Interviewer: What surface does the binder cover on this bacterial resolvase/invertase-type recombinase catalytic domain?

Designer: The binder, a nanobody, lies across a largely hydrophobic patch of helices, strands and loops, bordered by polar residues. All the structures and binding effects we discuss are computed, and none is measured.

Interviewer: The target sequence is: MAKIGYARVSTTDQNLDRQLEQLKHVDRLFQEAVSGVSKDRPQLKAMLDYIREGDIVVVTELERLGRNNQELTEVMNQIQTKGATLEVLNLPTFEGLKMIT

The starting nanobody is: EVQLVESGGGLVQPGGSLTLSCAASGSTSGILAMAWYRQAPGKKRELVAGITNGGRTEYMDSVKGRFTISRDNAKNSVYLQMNSLRAEDTAVYYCAALVVISLHDYEDYWGQGTLVTVSS

Modelled complex:
């Protein structure tokens, strides 16, 4: 059981350092710096091939996994099919969404 | 759609212990966190404890050191170990799940609740 990080920024966005700091305790890190949101993501594909049952996939925000709902759903389904789970570090707090009310 | 089923509630004396369980079923791939809430008569529902898929926990101040939340990701289940129970812990306890619906849309699902009564 391992924590598998994924980090992605465009080459014009310097947020990679923030993502790497938040992900510094994962067991394996896959990272890419690509231009634009809709570019190919070979490291995401490699991460999805690498993970196995019991692993925890860690990202800072959901949008690192996909630009739109279709891409997100495809990635989340692949994670589930491998028997892995998803951890999103910058979730709203338990008080920040509908769970309080 | 996610269904949540709580169990383990009951009557216990002050100082006693109970373990609550919550099992999630249905479309569970989108669950990112699960939590226990409680609602006492005449009071608002309040967060008791929460846990993320990665094991990060939060507790309300009045239960820290007495309650422990835990999660079994393989079973999509969470547990609340309640020790040193007090009369003020009497409430209906609800399991809740934070589920991603879309990139910017989250939904919370709730169980039916299990009653915990702490009384001599």
């Amino acid at each position: 059981m391992a924590k598998i990080g994924y980090a992605r920024v465009s080459t014009t966005d310097q947020n990679l350092d923030r993502q790497l700091e938040q992900l510094k305790h994962v067991d394996r890190l896959f990272q890419e710096a690509v231009s634009g949101v809709s570019k190919d993501r070979p490291q995401l594909k490699a991460m999805l091939d690498y993970i196995r049952e019991g692993d925890i996939v860690v990202v800072t925000e959901l949008e690192r996994l996909g630009r739109n709902n279709q891409e997100l759903t495809e990635v989340m389904n692949q994670i589930q099919t491998k028997g892995a789970t998803l951890e999103v570090l910058n979730l709203p707090t338990f008080e920040g969404l509908k769970m309080i009310t | 759609e996610v269904q949540l089923v709580e169990s383990g509630g009951g009557l216990v004396q002050p100082g006693g212990s109970l373990t609550l369980s919550c099992a999630a079923s249905g479309s569970t791939s989108g669950i990112l966190a699960m939590a226990w809430y409680r609602q006492a008569p005449g009071k608002k529902r309040e967060l008791v404890a929460g846990i993320t898929n990665g094991g990060r926990t939060e507790y309300m101040d009045s239960v820290k050191g007495r309650f422990t939340i835990s999660r079994d990701n393989a079973k999509n289940s969470v547990y609340l170990q309640m020790n040193s129970l007090r009369a003020e812990d009497t409430a209906v306890y609800y399991c809740a799940a934070l589920v991603v619906i879309s990139l910017h849309d989250y939904e919370d699902y709730w169980g039916q609740g299990t009653l915990v009564t702490v009384s001599s």

Numbering runs sequentially along each chain, without an antibody scheme. What does the opening round, S29A+G30W, do in CDR1?

Designer: Ser29 hydrogen-bonds to target Gln80, while Gly30 only grazes target Met76. With both swaps, predicted affinity is higher, and this becomes the parent sequence for further changes. Ala29 rests against Gln80 without the serine's bond, and Trp30 covers the target's helical Thr73 and Met76. The broad ring plausibly fills empty space, though this round cannot separate the two swaps.

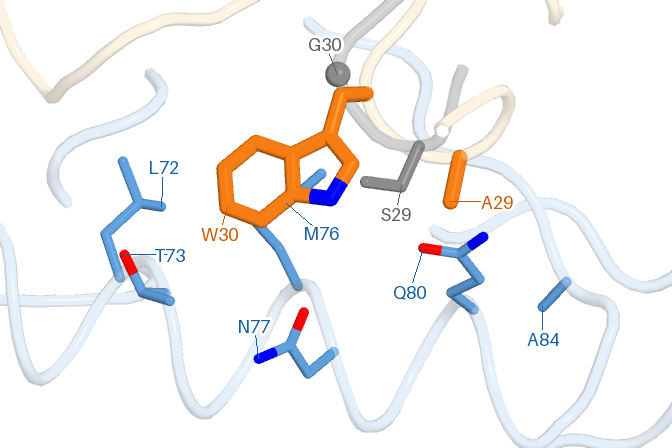
S29A+G30W beside target Thr73, Met76 and Gln80, with old side chains gray, new ones orange and target residues blue. Throughout, dashed lines are the polar contacts of just the one model drawn; the discussion ignores those that don't recur across predictions.

Interviewer: How about L32N+L98V?

Designer: Leu32 in CDR1 touches target Leu86, Val88 and Leu91, and Leu98 in CDR3 touches target Leu97. The variant is a poorer predicted binder, so the parent sequence stays. Asn32 hydrogen-bonds to the Val88 backbone but leaves Leu86, while Val98 shifts to Leu91. Burying a polar amide may cost more than its bond repays, but either swap could be responsible.

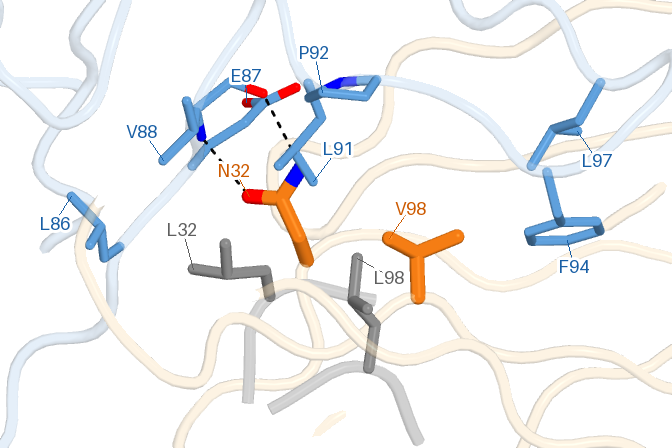
L32N+L98V among target Leu86, Val88, Leu91 and Leu97.

Interviewer: What happens with G54M in CDR2?

Designer: Gly54 uses its backbone to hydrogen-bond with target Lys3 and Glu87. Methionine is superior by the score and is carried forward. It keeps the Glu87 bond and lies against target Lys3, His25, Ile56, Val58 and Glu87. Its flexible, nonpolar chain probably covers strand surface that glycine leaves bare.

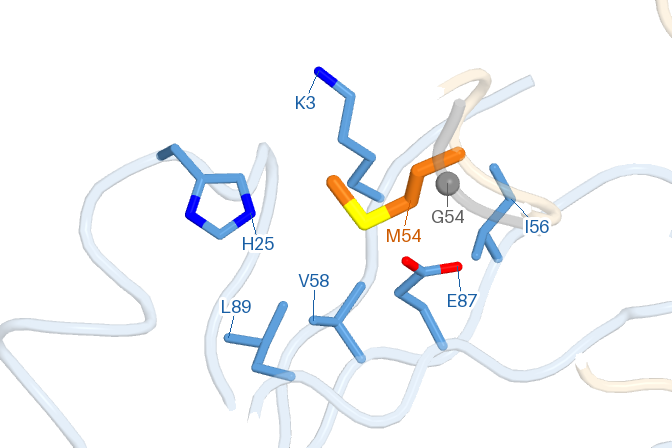
G54M near target Lys3, His25, Ile56, Val58 and Glu87.

Interviewer: And W30L?

Designer: Trp30 sits on target Thr73 and Met76. Predicted affinity is far lower with leucine, so tryptophan stays. Leu30 reaches Met76 but misses Thr73, suggesting that hydrophobicity without the ring's breadth is insufficient.

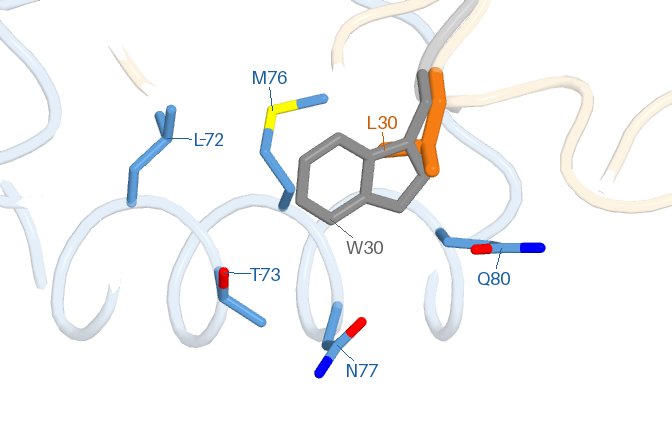
W30L beside target Thr73 and Met76.

Interviewer: What about W30T?

Designer: It replaces the same ring on target Thr73 and Met76, and gives a much poorer predicted binder, which is dropped. Thr30 hardly reaches Met76, and binder Met54 loses touch with target His25. Threonine is probably too short to cover this helix face.

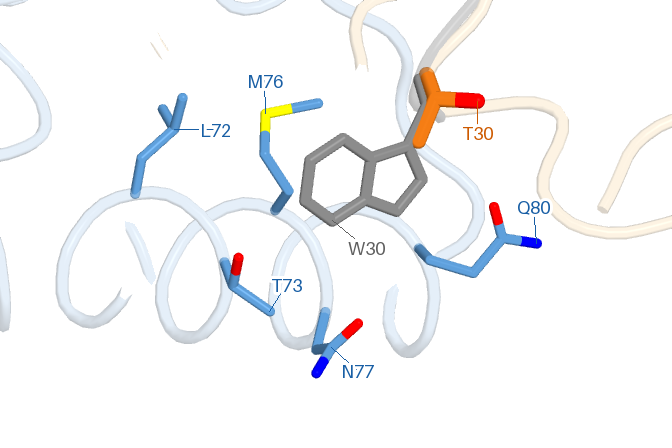
W30T facing target Thr73, Met76 and Asn77.

Interviewer: How does G26P+D108R fare?

Designer: In CDR1, the Gly26 backbone hydrogen-bonds to target Gln80, and in CDR3, Asp108 touches target Ile100. The pair is far inferior by the score and is discarded. The modelled placement is too uncertain to describe new contacts. Proline might distort the loop, or arginine might suit its nonpolar neighbor badly, but both are guesses.

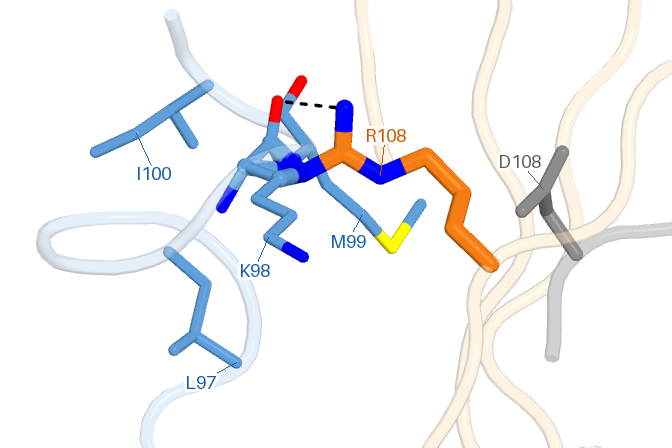
D108R near target Leu97, Lys98, Met99 and Ile100.

Interviewer: What does R56W do?

Designer: Arg56 in CDR2 leans on target Phe94. Predicted affinity is essentially unchanged, and arginine remains. Trp56 only brushes Phe94, so the large ring apparently finds little to cover here.

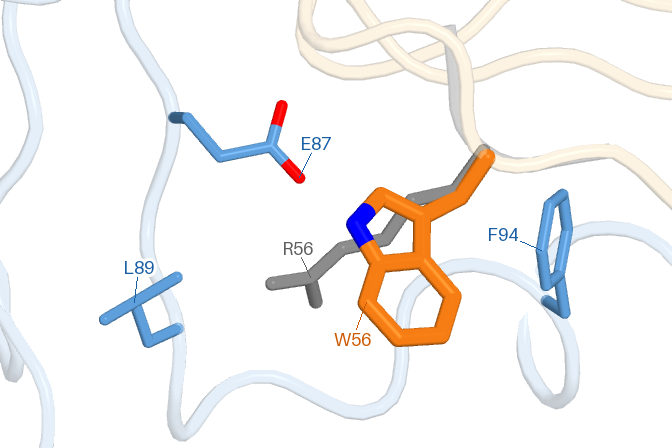
R56W near target Glu87, Leu89 and Phe94.

Interviewer: And D108L?

Designer: Asp108 lies against target Ile100. The leucine version is a better predicted binder and becomes the parent sequence. Leu108 touches the same isoleucine, although binder Met54 slips off target His25. The likely gain is chemical matching, since leucine can meet a hydrocarbon side chain without stripping water from a charge.

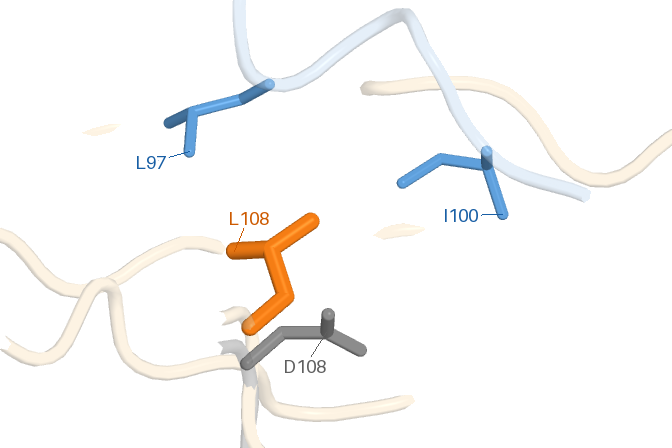
D108L beside target Leu97 and Ile100.

Interviewer: What comes of L32F?

Designer: Leu32 nestles against target Leu86 and Leu91. Predicted affinity is much lower, so leucine is retained. Phe32 adds target Leu62, Met76 and Val88 to those contacts, but binder Ala29, Asn53 and Tyr106 lose their respective contacts with target Ile79, Thr85 and Leu62. The bulkier ring may wedge all three loops out of position.

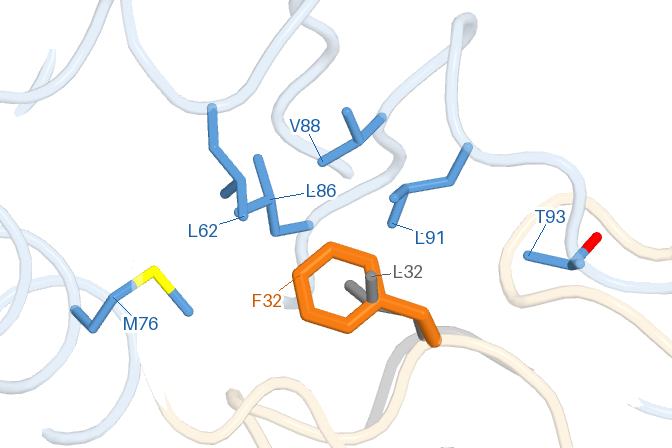
L32F among target Leu62, Met76, Leu86, Val88 and Leu91.

Interviewer: How about N53E in CDR2?

Designer: Asn53 follows a target strand, touching Thr85, hydrogen-bonding to the Leu86 backbone and bonding to Glu87 through its own backbone. Glutamate is inferior by the score and is not kept. It gains a bond to Thr85 but loses the one to Leu86, which binder Leu32 also stops touching. The shorter amide probably fits better because it can donate a hydrogen bond to the strand's backbone.

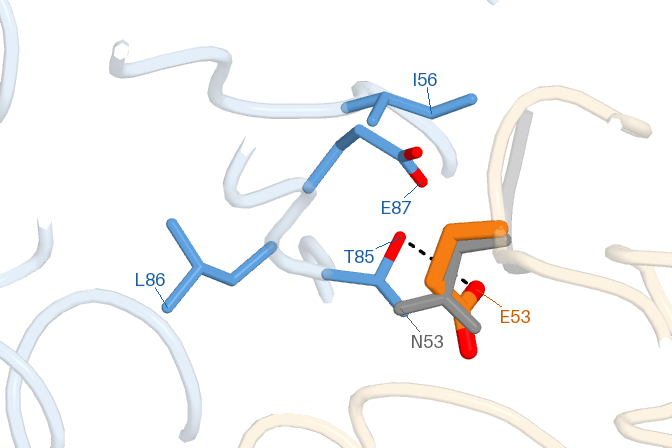
N53E alongside target Thr85, Leu86 and Glu87.

Interviewer: What happens with A29M?

Designer: Ala29 now touches target Ile79 and Gln80, with a backbone hydrogen bond to the latter. Methionine makes a poorer predicted binder, so alanine stays. Met29 still touches Gln80, but the Ile79 contact disappears, as do the bonds to Gln80 from its own backbone and that of binder Thr28. Extra bulk seems to lift the loop off the helix.

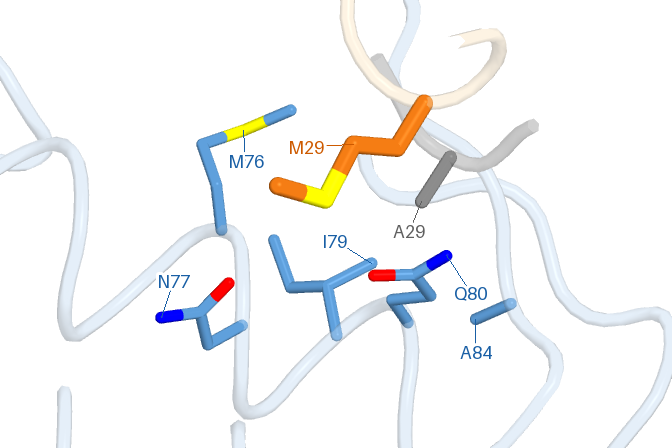
A29M beside target Ile79 and Gln80.

Interviewer: And W30G, which restores the starting residue?

Designer: That removes the ring from target Thr73 and Met76. The result is far inferior by the score, and the parent sequence stands. Gly30 merely skims Met76, and binder Tyr106 loses target Leu62. This reversal isolates tryptophan's contribution, which likely comes from covering the helix.

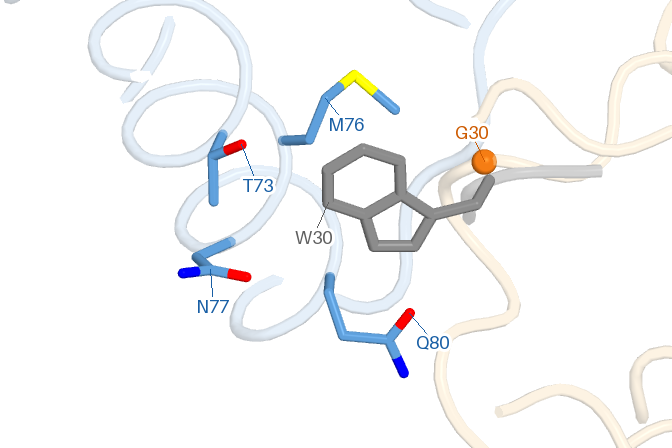
W30G opposite target Thr73 and Met76.

Interviewer: What does L103I change in CDR3?

Designer: Leu103 contacts target Leu62, Glu63, Asn68 and Leu72, and its backbone bonds to Asn69. The two versions are about level by the score, so leucine remains. Ile103 trades Leu62 and Asn68 for Arg67 while keeping the rest, suggesting that this site accepts either branching pattern.

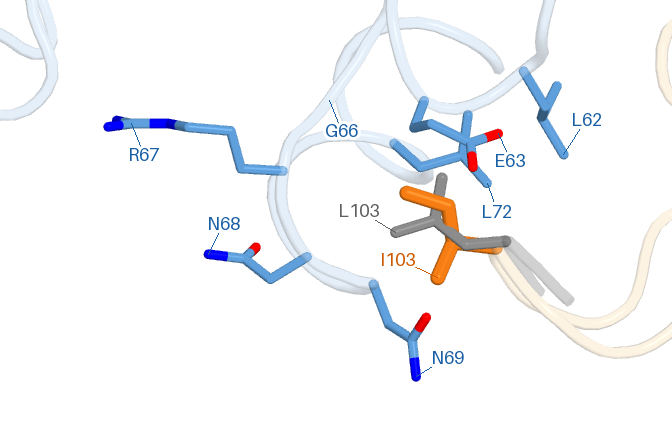
L103I among target Leu62, Glu63, Arg67, Asn68, Asn69 and Leu72.

Interviewer: How does Y106M fare in that loop?

Designer: Tyr106 rests on target Leu62 and Leu91. Predicted affinity is higher with methionine, which joins the parent sequence. Met106 touches only Leu91, but binder Ala35 now meets target Leu97, and binder Leu98 meets target Thr93. A slimmer, flexible side chain may let the neighboring surfaces settle together.

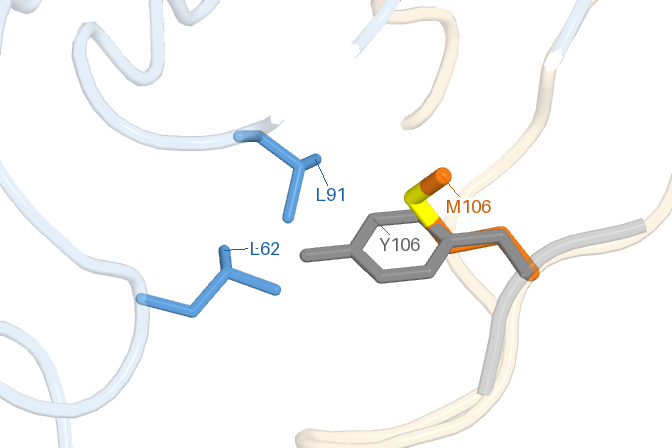
Y106M beside target Leu62 and Leu91.

Interviewer: What about A29Y?

Designer: Ala29 is still tucked against target Ile79 and Gln80. The tyrosine variant is a far poorer predicted binder and is set aside. Tyr29 touches only Gln80, which loses its bonds to the backbone of binder residues 26, 28 and 29. As with methionine, a large side chain probably prevents the loop's close approach.

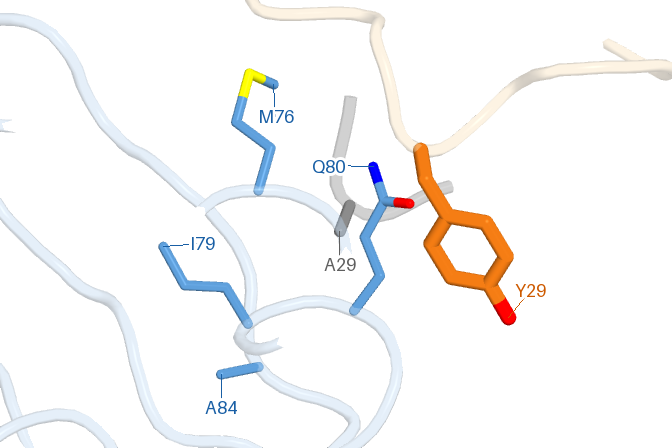
A29Y near target Met76, Ile79, Gln80 and Ala84.

Interviewer: And L32F+A35E in CDR1?

Designer: Leu32 touches target Leu86, and Ala35 touches target Leu97. Together the swaps leave predicted affinity far lower, and neither is kept. Phe32 contacts target Met76, Leu86 and Val88, while Glu35 bonds to target Thr93 and touches Phe94. Binder Tyr37 and Thr52 lose hydrogen bonds, and binder Leu47 parts from target Lys98. Crowding is plausible, but L32F is already very costly alone, so glutamate's share is unclear.

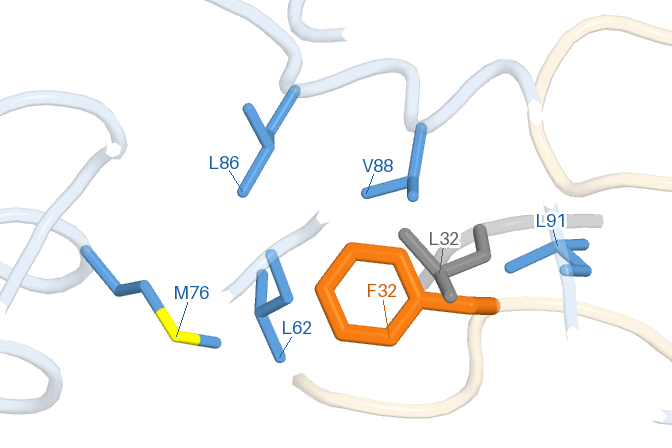
L32F surrounded by target Met76, Leu86 and Val88.

Interviewer: Which design comes out best overall?

Designer: The one carrying S29A+G30W+G54M+Y106M+D108L. It is a far better predicted binder than the start, with a confidently modelled interface. Its sequence is: EVQLVESGGGLVQPGGSLTLSCAASGSTAWILAMAWYRQAPGKKRELVAGITNMGRTEYMDSVKGRFTISRDNAKNSVYLQMNSLRAEDTAVYYCAALVVISLHDMELYWGQGTLVTVSS

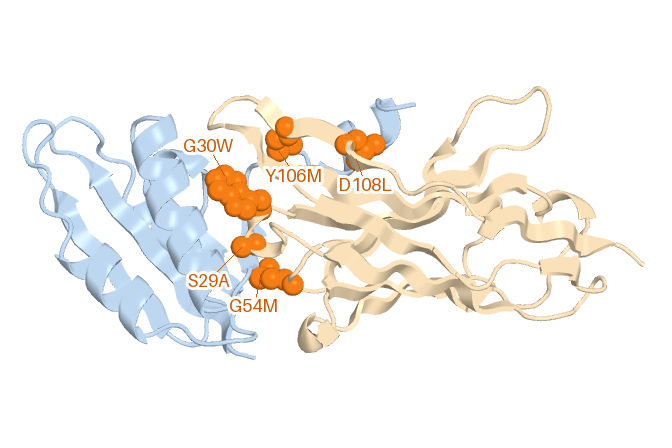
The whole final complex, with the target pale blue, the binder pale orange and side chains that differ from the start as orange spheres.

Interviewer: So what does this target want from a binder?

Designer: The predictions favor nonpolar side chains sized to each site. Tryptophan at binder position 30 covers target Thr73 and Met76, and every smaller replacement tried does far worse. Methionine suits position 54, over the target strands, and position 106, beside target Leu91. Leucine suits position 108, against target Ile100.

They also favor preserving the polar anchors: a small residue at 29, so the CDR1 backbone can reach target Gln80, and asparagine at 53 for the target's Leu86 backbone. Position 32 does best with leucine, while 56 and 103 tolerate the swaps tried without gaining. They argue against bulk at 29, phenylalanine at 32 and glutamate at 53, where new contacts come at the expense of existing ones.